# Fitting a minibinder to a SigE family sigma factor

How can a small helical protein cover a surface where greasy leucines and valines lie among charged arginines? It must shield hydrocarbon from water while leaving each charge either solvated or paired. This is the problem posed by the target, a SigE family RNA polymerase sigma factor from Actinomycetota.

Target sequence, possibly a single domain: MREFEEAFDGLYGVAYRVAYRLTGERAEAEDVAQEALARAYSRWRRVDGYAEAWVSKVSANLAVDVWRRANRPGVGTAPSSRDIGHDTADRVDLHEALRTLPRRQREVLVLRYLADLPEQDVARALGCSAGTVKQHASRGLHTLRGVVAERHAHV

Starting binder: MTKEQRRAIFADIFDILFEALRELNEEDGDGIKYDEEDWEMIRNGLFPGFMEILEELEEEAEQ

Modelled complex:
Amino acid sequence: MREFEEAFDGLYGVAYRVAYRLTGERAEAEDVAQEALARAYSRWRRVDGYAEAWVSKVSANLAVDVWRRANRPGVGTAPSSRDIGHDTADRVDLHEALRTLPRRQREVLVLRYLADLPEQDVARALGCSAGTVKQHASRGLHTLRGVVAERHAHV
Amino acid sequence: MTKEQRRAIFADIFDILFEALRELNEEDGDGIKYDEEDWEMIRNGLFPGFMEILEELEEEAEQ
């Protein structure tokens, strides 16, 4: 296991590069990178084996939050889900499972359980309350468990 | 339910959420383009932590 201090400069470079590409602002990218590394430090034993990927993802999520706050164009950017062309047969199955969840629940689950963000940080990123995040995470996970368990019942 | 069955279910949930992450990145994370090697690195990096979190949640719910 690497010590965090040994990995710091490399991880900072990853975080800064990702954040700068999203924000276009040096000061904002530095703030995002510092926060991402602070989160990596607090979780170092968990993330050391995949720190570059984790830091990159955390930096992107933090930079998206910064971008949304700094670039509040008039009335909201028209939210447009991707037009849905299915890329592969495997993706068709995954997309069907995803359609059982409202988009906000998908966002919460990704940020809470893949990015390992605390509820309050997810709430800030998504512009809702921490209580709402908790409810979306619980309901979304319950729905996914049901869908997946049903598919496994035929094994 | 056996532990192996539970882990298989959690792994399927991970794959679903990982695909959701990729879709959200295409919609909201523009500016950073990850190729398939990047995504595989990210996938392999996130999977162990996800499995640990869900196992902890399942054990607490059973208590």
């Amino acid at each position: 296991m690497r010590e965090f201090e040994e990995a710091f400069d490399g991880l900072y470079g990853v975080a800064y590069r990702v954040a700068y590409r999203l924000t276009g602002e040096r000061a904002e990218a530095e703030d995002v990178a510092q926060e991402a590394l602070a989160r990596a430090y607090s979780r170092w034993r968990r993330v050391d084996g995949y720190a570059e990927a984790w830091v990159s993802k955390v930096s992107a999520n933090l930079a998206v939050d910064v971008w949304r706050r700094a670039n509040r164009p008039g009335v909201g950017t028209a939210p447009s889900s991707r037009d849905i062309g299915h890329d592969t047969a495997d993706r068709v199955d995954l997309h069907e499972a995803l359609r059982t969840l409202p988009r906000r629940q998908r966002e919460v689950l990704v940020l809470r359980y893949l990015a390992d963000l605390p509820e309050q940080d997810v709430a800030r990123a998504l512009g809702c309350s921490a209580g709402t995040v908790k409810q979306h995470a619980s309901r979304g996970l319950h729905t996914l468990r049901g869908v997946v368990a049903e598919r496994h019942a035929h094994v | 339910m056996t532990k192996e069955q539970r882990r298989a279910i959690f792994a399927d949930i991970f794959d679903i959420l990982f695909e959701a992450l990729r879709e959200l990145n295409e919609e909201d994370g523009d500016g950073i383009k990850y190729d398939e090697e990047d995504w595989e690195m990210i996938r392999n990096g996130l999977f162990p932590g996800f499995m640990e979190i869900l196992e902890e949640l399942e054990e607490e719910a059973e208590q």

All structures and outcomes here are computed rather than measured, so read each binding effect as a prediction. Each mutant is built on and compared with the baseline, the best design so far. Residues belong to the binder unless labelled as the target's.

## Mutant 1

Q: E27L removes a helix 1 salt bridge to target R103, and E52L replaces a helix 2 glutamate with no lasting target contact. Which binds more strongly, mutant or baseline?

A: The baseline is predicted to be stronger. The mutant's placement is uncertain. Losing the salt bridge may matter, but neither substitution is tested alone.

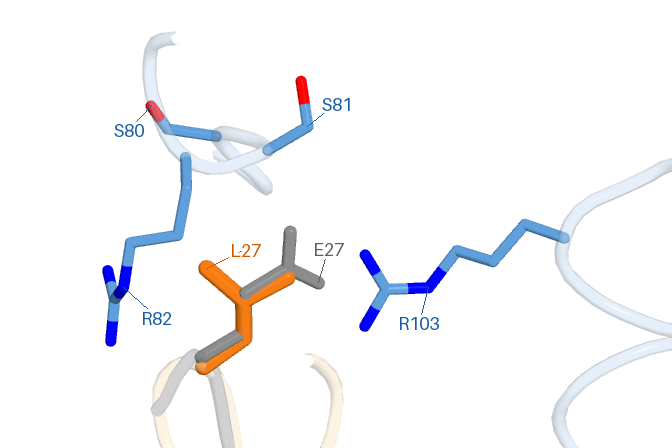
E27L is overlaid on the earlier pose, with the old side chain gray, the new one orange, and target residues including S81 and R103 blue. Throughout, dashed lines are the polar contacts of just the one model drawn; only those that persist from model to model count as bonds in the text.

## Mutant 2

Q: L57V shortens a helix 2 leucine resting against target Y113. True or false: this impairs recognition?

A: False; predicted recognition stays about steady. V57 still reaches target Y113, so a smaller hydrophobe seems sufficient. The baseline keeps L57.

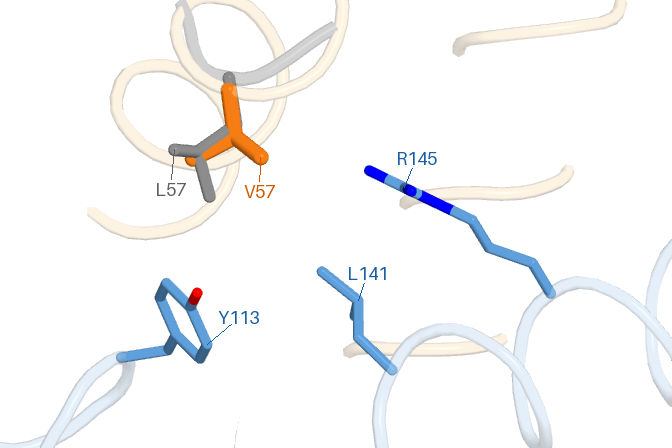
L57V is shown with target Y113, L141 and R145.

## Mutant 3

Q: E26Y replaces a helix 1 glutamate with no consistent target partner. Does it impair binding?

A: Yes, modelled binding is impaired. No reliable pose emerges, and the contacts do not explain the loss.

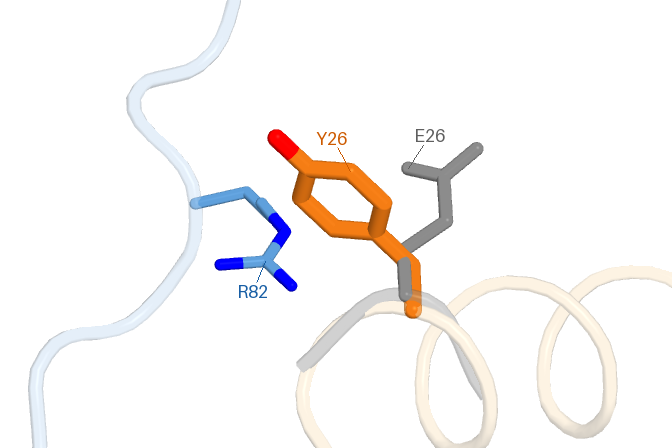
E26Y is overlaid on the earlier pose near target R82.

## Mutant 4

Q: L17A trims a helix 1 leucine nestled among target L109, L114 and L144. How does it rank against the baseline?

A: The baseline is expected to bind more strongly. The mutant's position is unresolved, but alanine probably leaves this hydrophobic pocket underfilled.

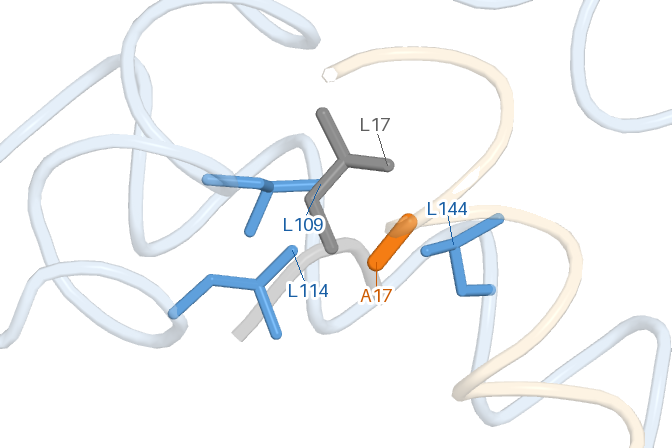
L17A is shown with target L109, L114 and L144.

## Mutant 5

Q: G49N adds a side chain at a helix 2 position without steady target contact. Is it true that recognition suffers?

A: No; predicted recognition improves, and G49N joins the baseline. The binder shifts, yet N49 gains no steady partner in this model, so direct contacts do not explain the improvement.

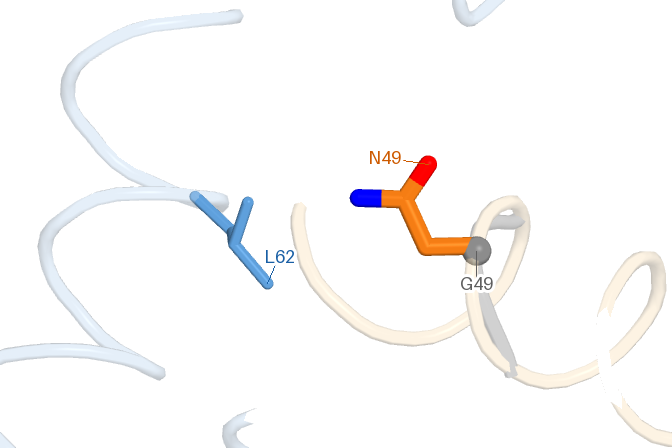
G49N is shown in the new pose near target L62.

## Mutant 6

Q: L17F puts an aromatic ring where leucine meets target L109, L114 and L144. Does this impair binding?

A: Yes, predicted binding falls sharply, and the pose is unreliable. The ring may crowd the pocket. Since alanine also loses, the site seems to favor leucine's size and shape.

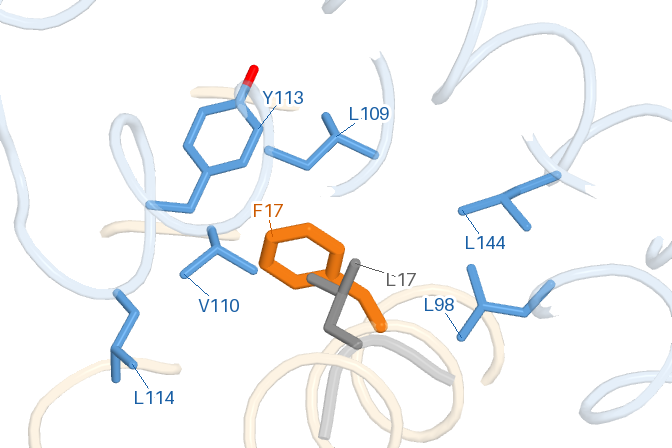
L17F is shown among target residues including L109, Y113, L114 and L144.

## Mutant 7

Q: E23V replaces a helix 1 glutamate that hydrogen-bonds to target H95 and pairs with target R106. P48S changes a helix 2 proline lacking steady target contact. Is mutant or baseline stronger?

A: The baseline, by a wide predicted margin. The mutant cannot be placed with confidence. Valine can make neither polar interaction, a plausible cost, though P48S may contribute.

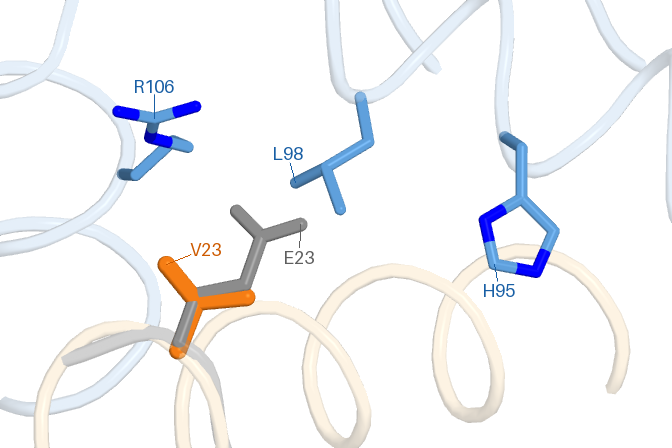
E23V is shown with target H95, L98 and R106.

## Mutant 8

Q: A20D changes a helix 1 alanine touching target L98, and G45Y changes a helix 2 glycine with no regular target partner. True or false: recognition is impaired?

A: True; computed recognition is far poorer, with no dependable pose. A charge against leucine or a bulky ring replacing glycine could each be responsible.

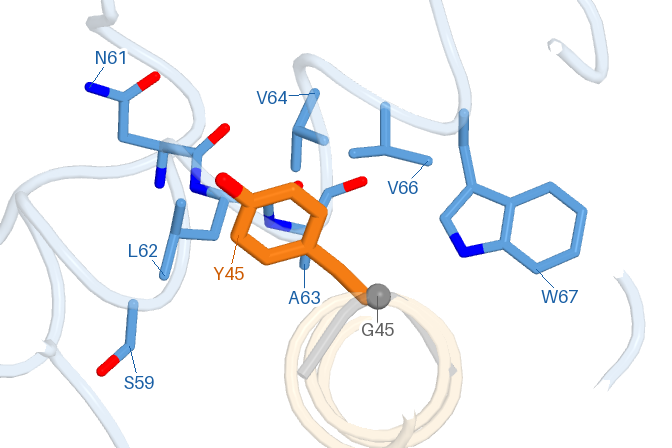
G45Y is overlaid on the earlier pose near target L62, A63, V64 and W67.

## Mutant 9

Q: In helix 1, A8V replaces an alanine grazing target H152, and L21N replaces a leucine lying against target V110 and L114. Does binding suffer?

A: Yes, severely in the prediction, and the binder's placement is unclear. A polar amide probably suits this greasy patch poorly, although A8V cannot be excluded.

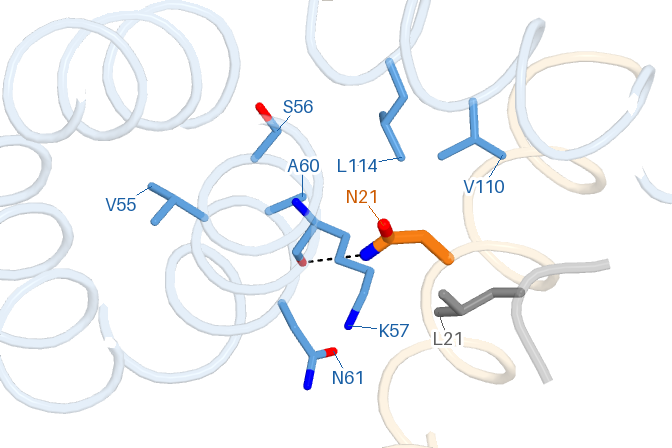
L21N is shown with target residues including K57, V110 and L114.

## Mutant 10

Q: N25E adds a charge at a helix 1 position without persistent target contact. Which binds more strongly, mutant or baseline?

A: The baseline is predicted to be much stronger. The mutant has no trustworthy pose, and the contacts offer no explanation.

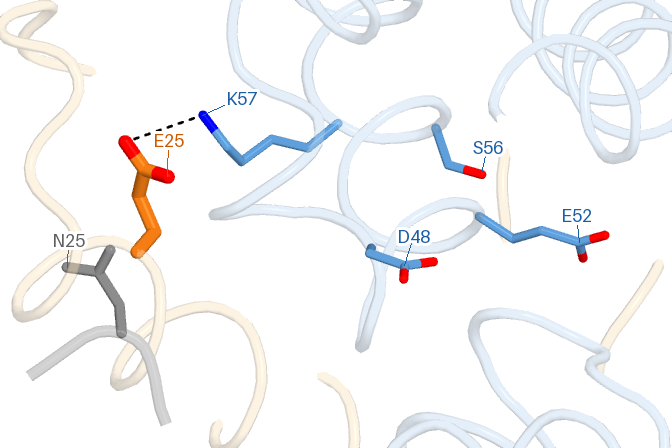
N25E is shown with target D48, E52, S56 and K57.

## Mutant 11

Q: D12Y replaces a helix 1 aspartate that touches target V148 and hydrogen-bonds to target H152. R43S removes a helix 2 arginine with no stable target partner. Is it true that recognition weakens?

A: True; modelled recognition weakens greatly, leaving the pose uncertain. Tyrosine may fit poorly where the small acid sits, but its effect cannot be separated from that of R43S.

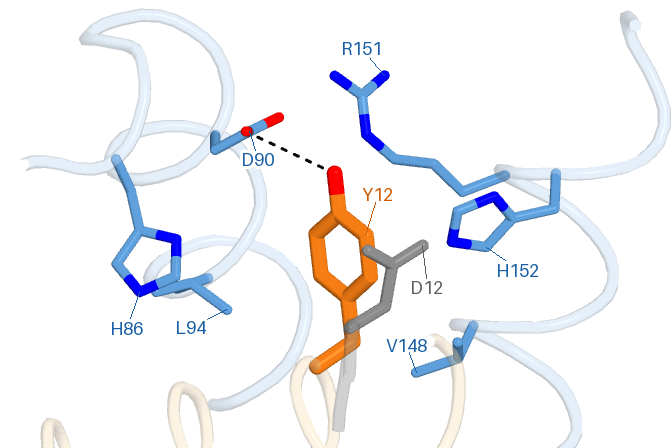
D12Y is shown with target residues including V148, R151 and H152.

## Mutant 12

Q: D12E lengthens the same aspartate beside target V148 and H152, while L54M replaces a helix 2 leucine brushing target L141 and R145. Do they impair binding?

A: No, predicted binding improves, and both enter the baseline. E12 keeps the old partners and adds a salt bridge to target R151, while M54 rests against target Y113. Elsewhere, D28 pairs with target R103 and E23 settles against target H95, although R22 approaches the like-charged target R91. Glutamate's reach and methionine's flexibility may both help, but neither is isolated.

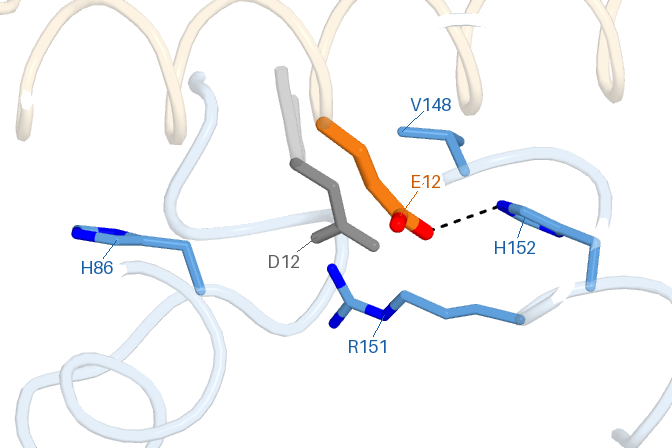
D12E is shown with target H86, V148, R151 and H152.

## Mutant 13

Q: D28E extends a loop aspartate paired with target R103 and close to target E107. E58A removes a helix 2 salt bridge to target R145. How does the mutant rank?

A: Far below the baseline in predicted binding, with no reliable placement. Losing the helix 2 charge pair may hurt, as may a longer acid near the target's glutamate.

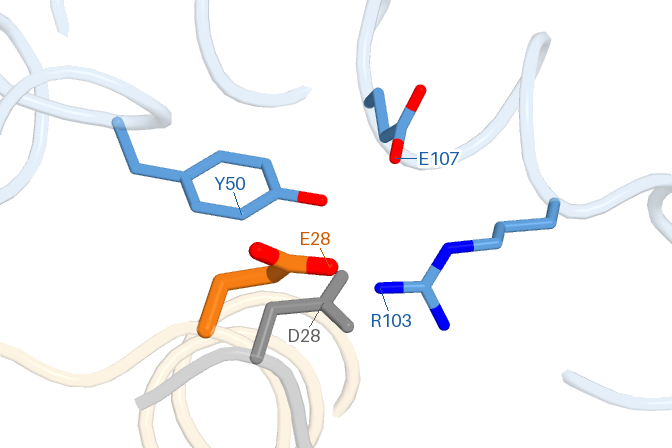
D28E is overlaid on the earlier pose near target Y50, R103 and E107.

## Mutant 14

Q: F14M replaces a helix 1 ring touching target L114, and Y34Q replaces a loop tyrosine without steady target contact. True or false: recognition is impaired?

A: True, according to the prediction. M14 still touches target L114, and Q34 hydrogen-bonds to target N61. I32 and I42 gain contacts with target R39 and V64, respectively, while D28 loses its bridge to target R103. The new contacts apparently fail to offset the losses, though which substitution is responsible is unclear.

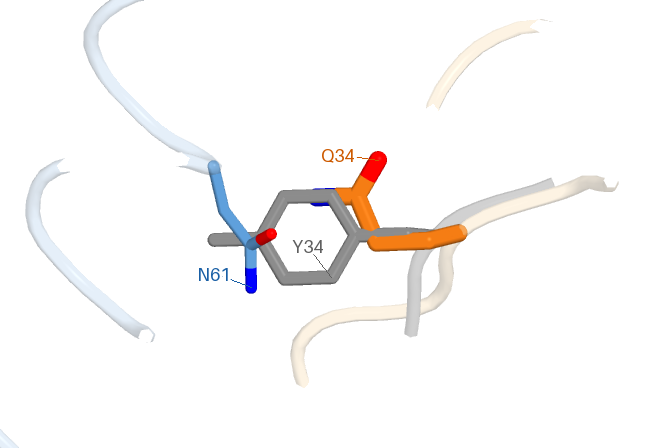
Y34Q is shown in the new pose with target N61.

## Mutant 15

Q: M41F replaces a helix 2 methionine lying against target V64. Does it impair binding?

A: No, predicted binding improves greatly, and M41F joins the baseline. F41 contacts target L22, V64 and W67, suggesting that a broad, rigid ring fills this hydrophobic patch better. The binder also shifts: D28 trades target R103 for target K57, D30 makes a backbone hydrogen bond with that lysine, and D35 pairs with target R72.

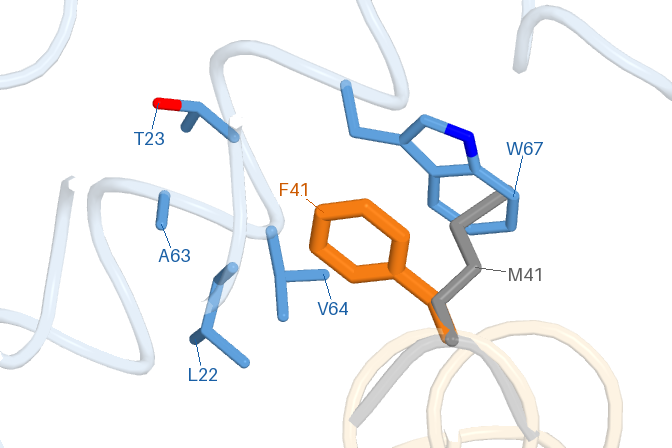
M41F is shown in the new pose with target L22, T23, A63, V64 and W67.

## Mutant 16

Q: K33R replaces a loop lysine that only skims target R68. Is mutant or baseline stronger?

A: Neither; their predicted binding looks equivalent. R33 keeps the charge and the marginal contact, which probably explains why. The baseline retains K33.

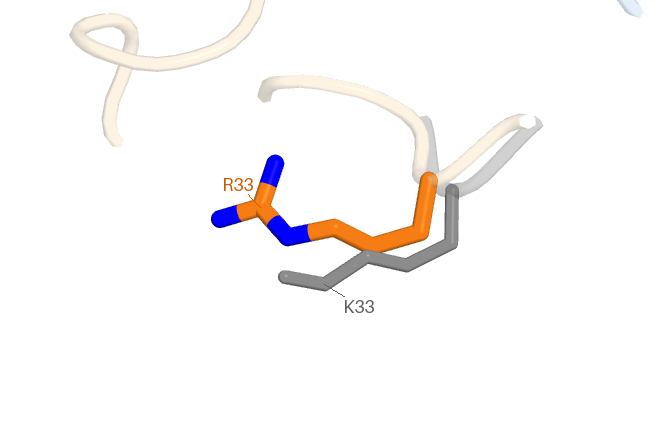
K33R is shown with no target residue close enough to draw.

## What this target wants

The best design carries D12E, M41F, G49N and L54M. It is predicted to bind far better than the starting binder, and its interface is modelled with confidence.

Final sequence: MTKEQRRAIFAEIFDILFEALRELNEEDGDGIKYDEEDWEFIRNGLFPNFMEIMEELEEEAEQ

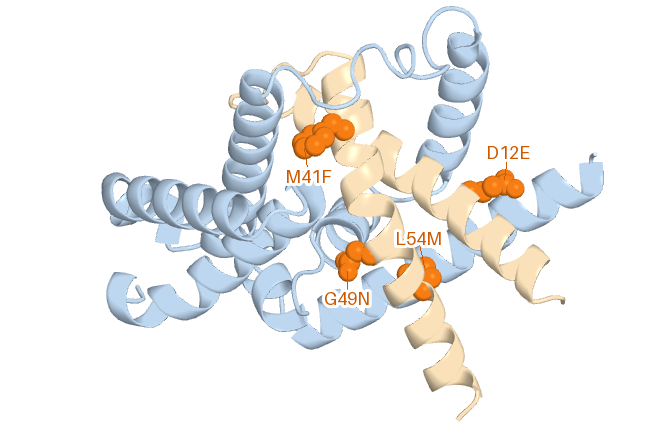
The final complex shows the target in pale blue and the binder in pale orange, with substituted side chains as orange spheres.

The predictions favor a hydrophobic face on helix 1, where I13, F14, I16, L17, L21 and L24 cover the surface around target L98, V110, L114 and L144. On helix 2, they favor phenylalanine at 41 against target L22, V64 and W67. Hydrophobes at 50, 53, 54 and 57 surround target Y113, with valine tolerated at 57.

Around this core, the favored design sets acids against the target's arginines: E12, E23, E27 and E58 meet target R151, R106, R103 and R145, respectively, while D35, E37 and D38 meet target R72. Asparagine is preferred over glycine at 49, and in the final model it touches target R21 and hydrogen-bonds to target D116.

The predictions disfavor alanine or phenylalanine in place of L17, as well as N25E and E26Y, so a position without steady contacts is not necessarily free to change. More tentatively, because the evidence comes from paired substitutions, they argue against polar side chains at 20 and 21, a bulky ring at 12, and removing the salt-bridging acids.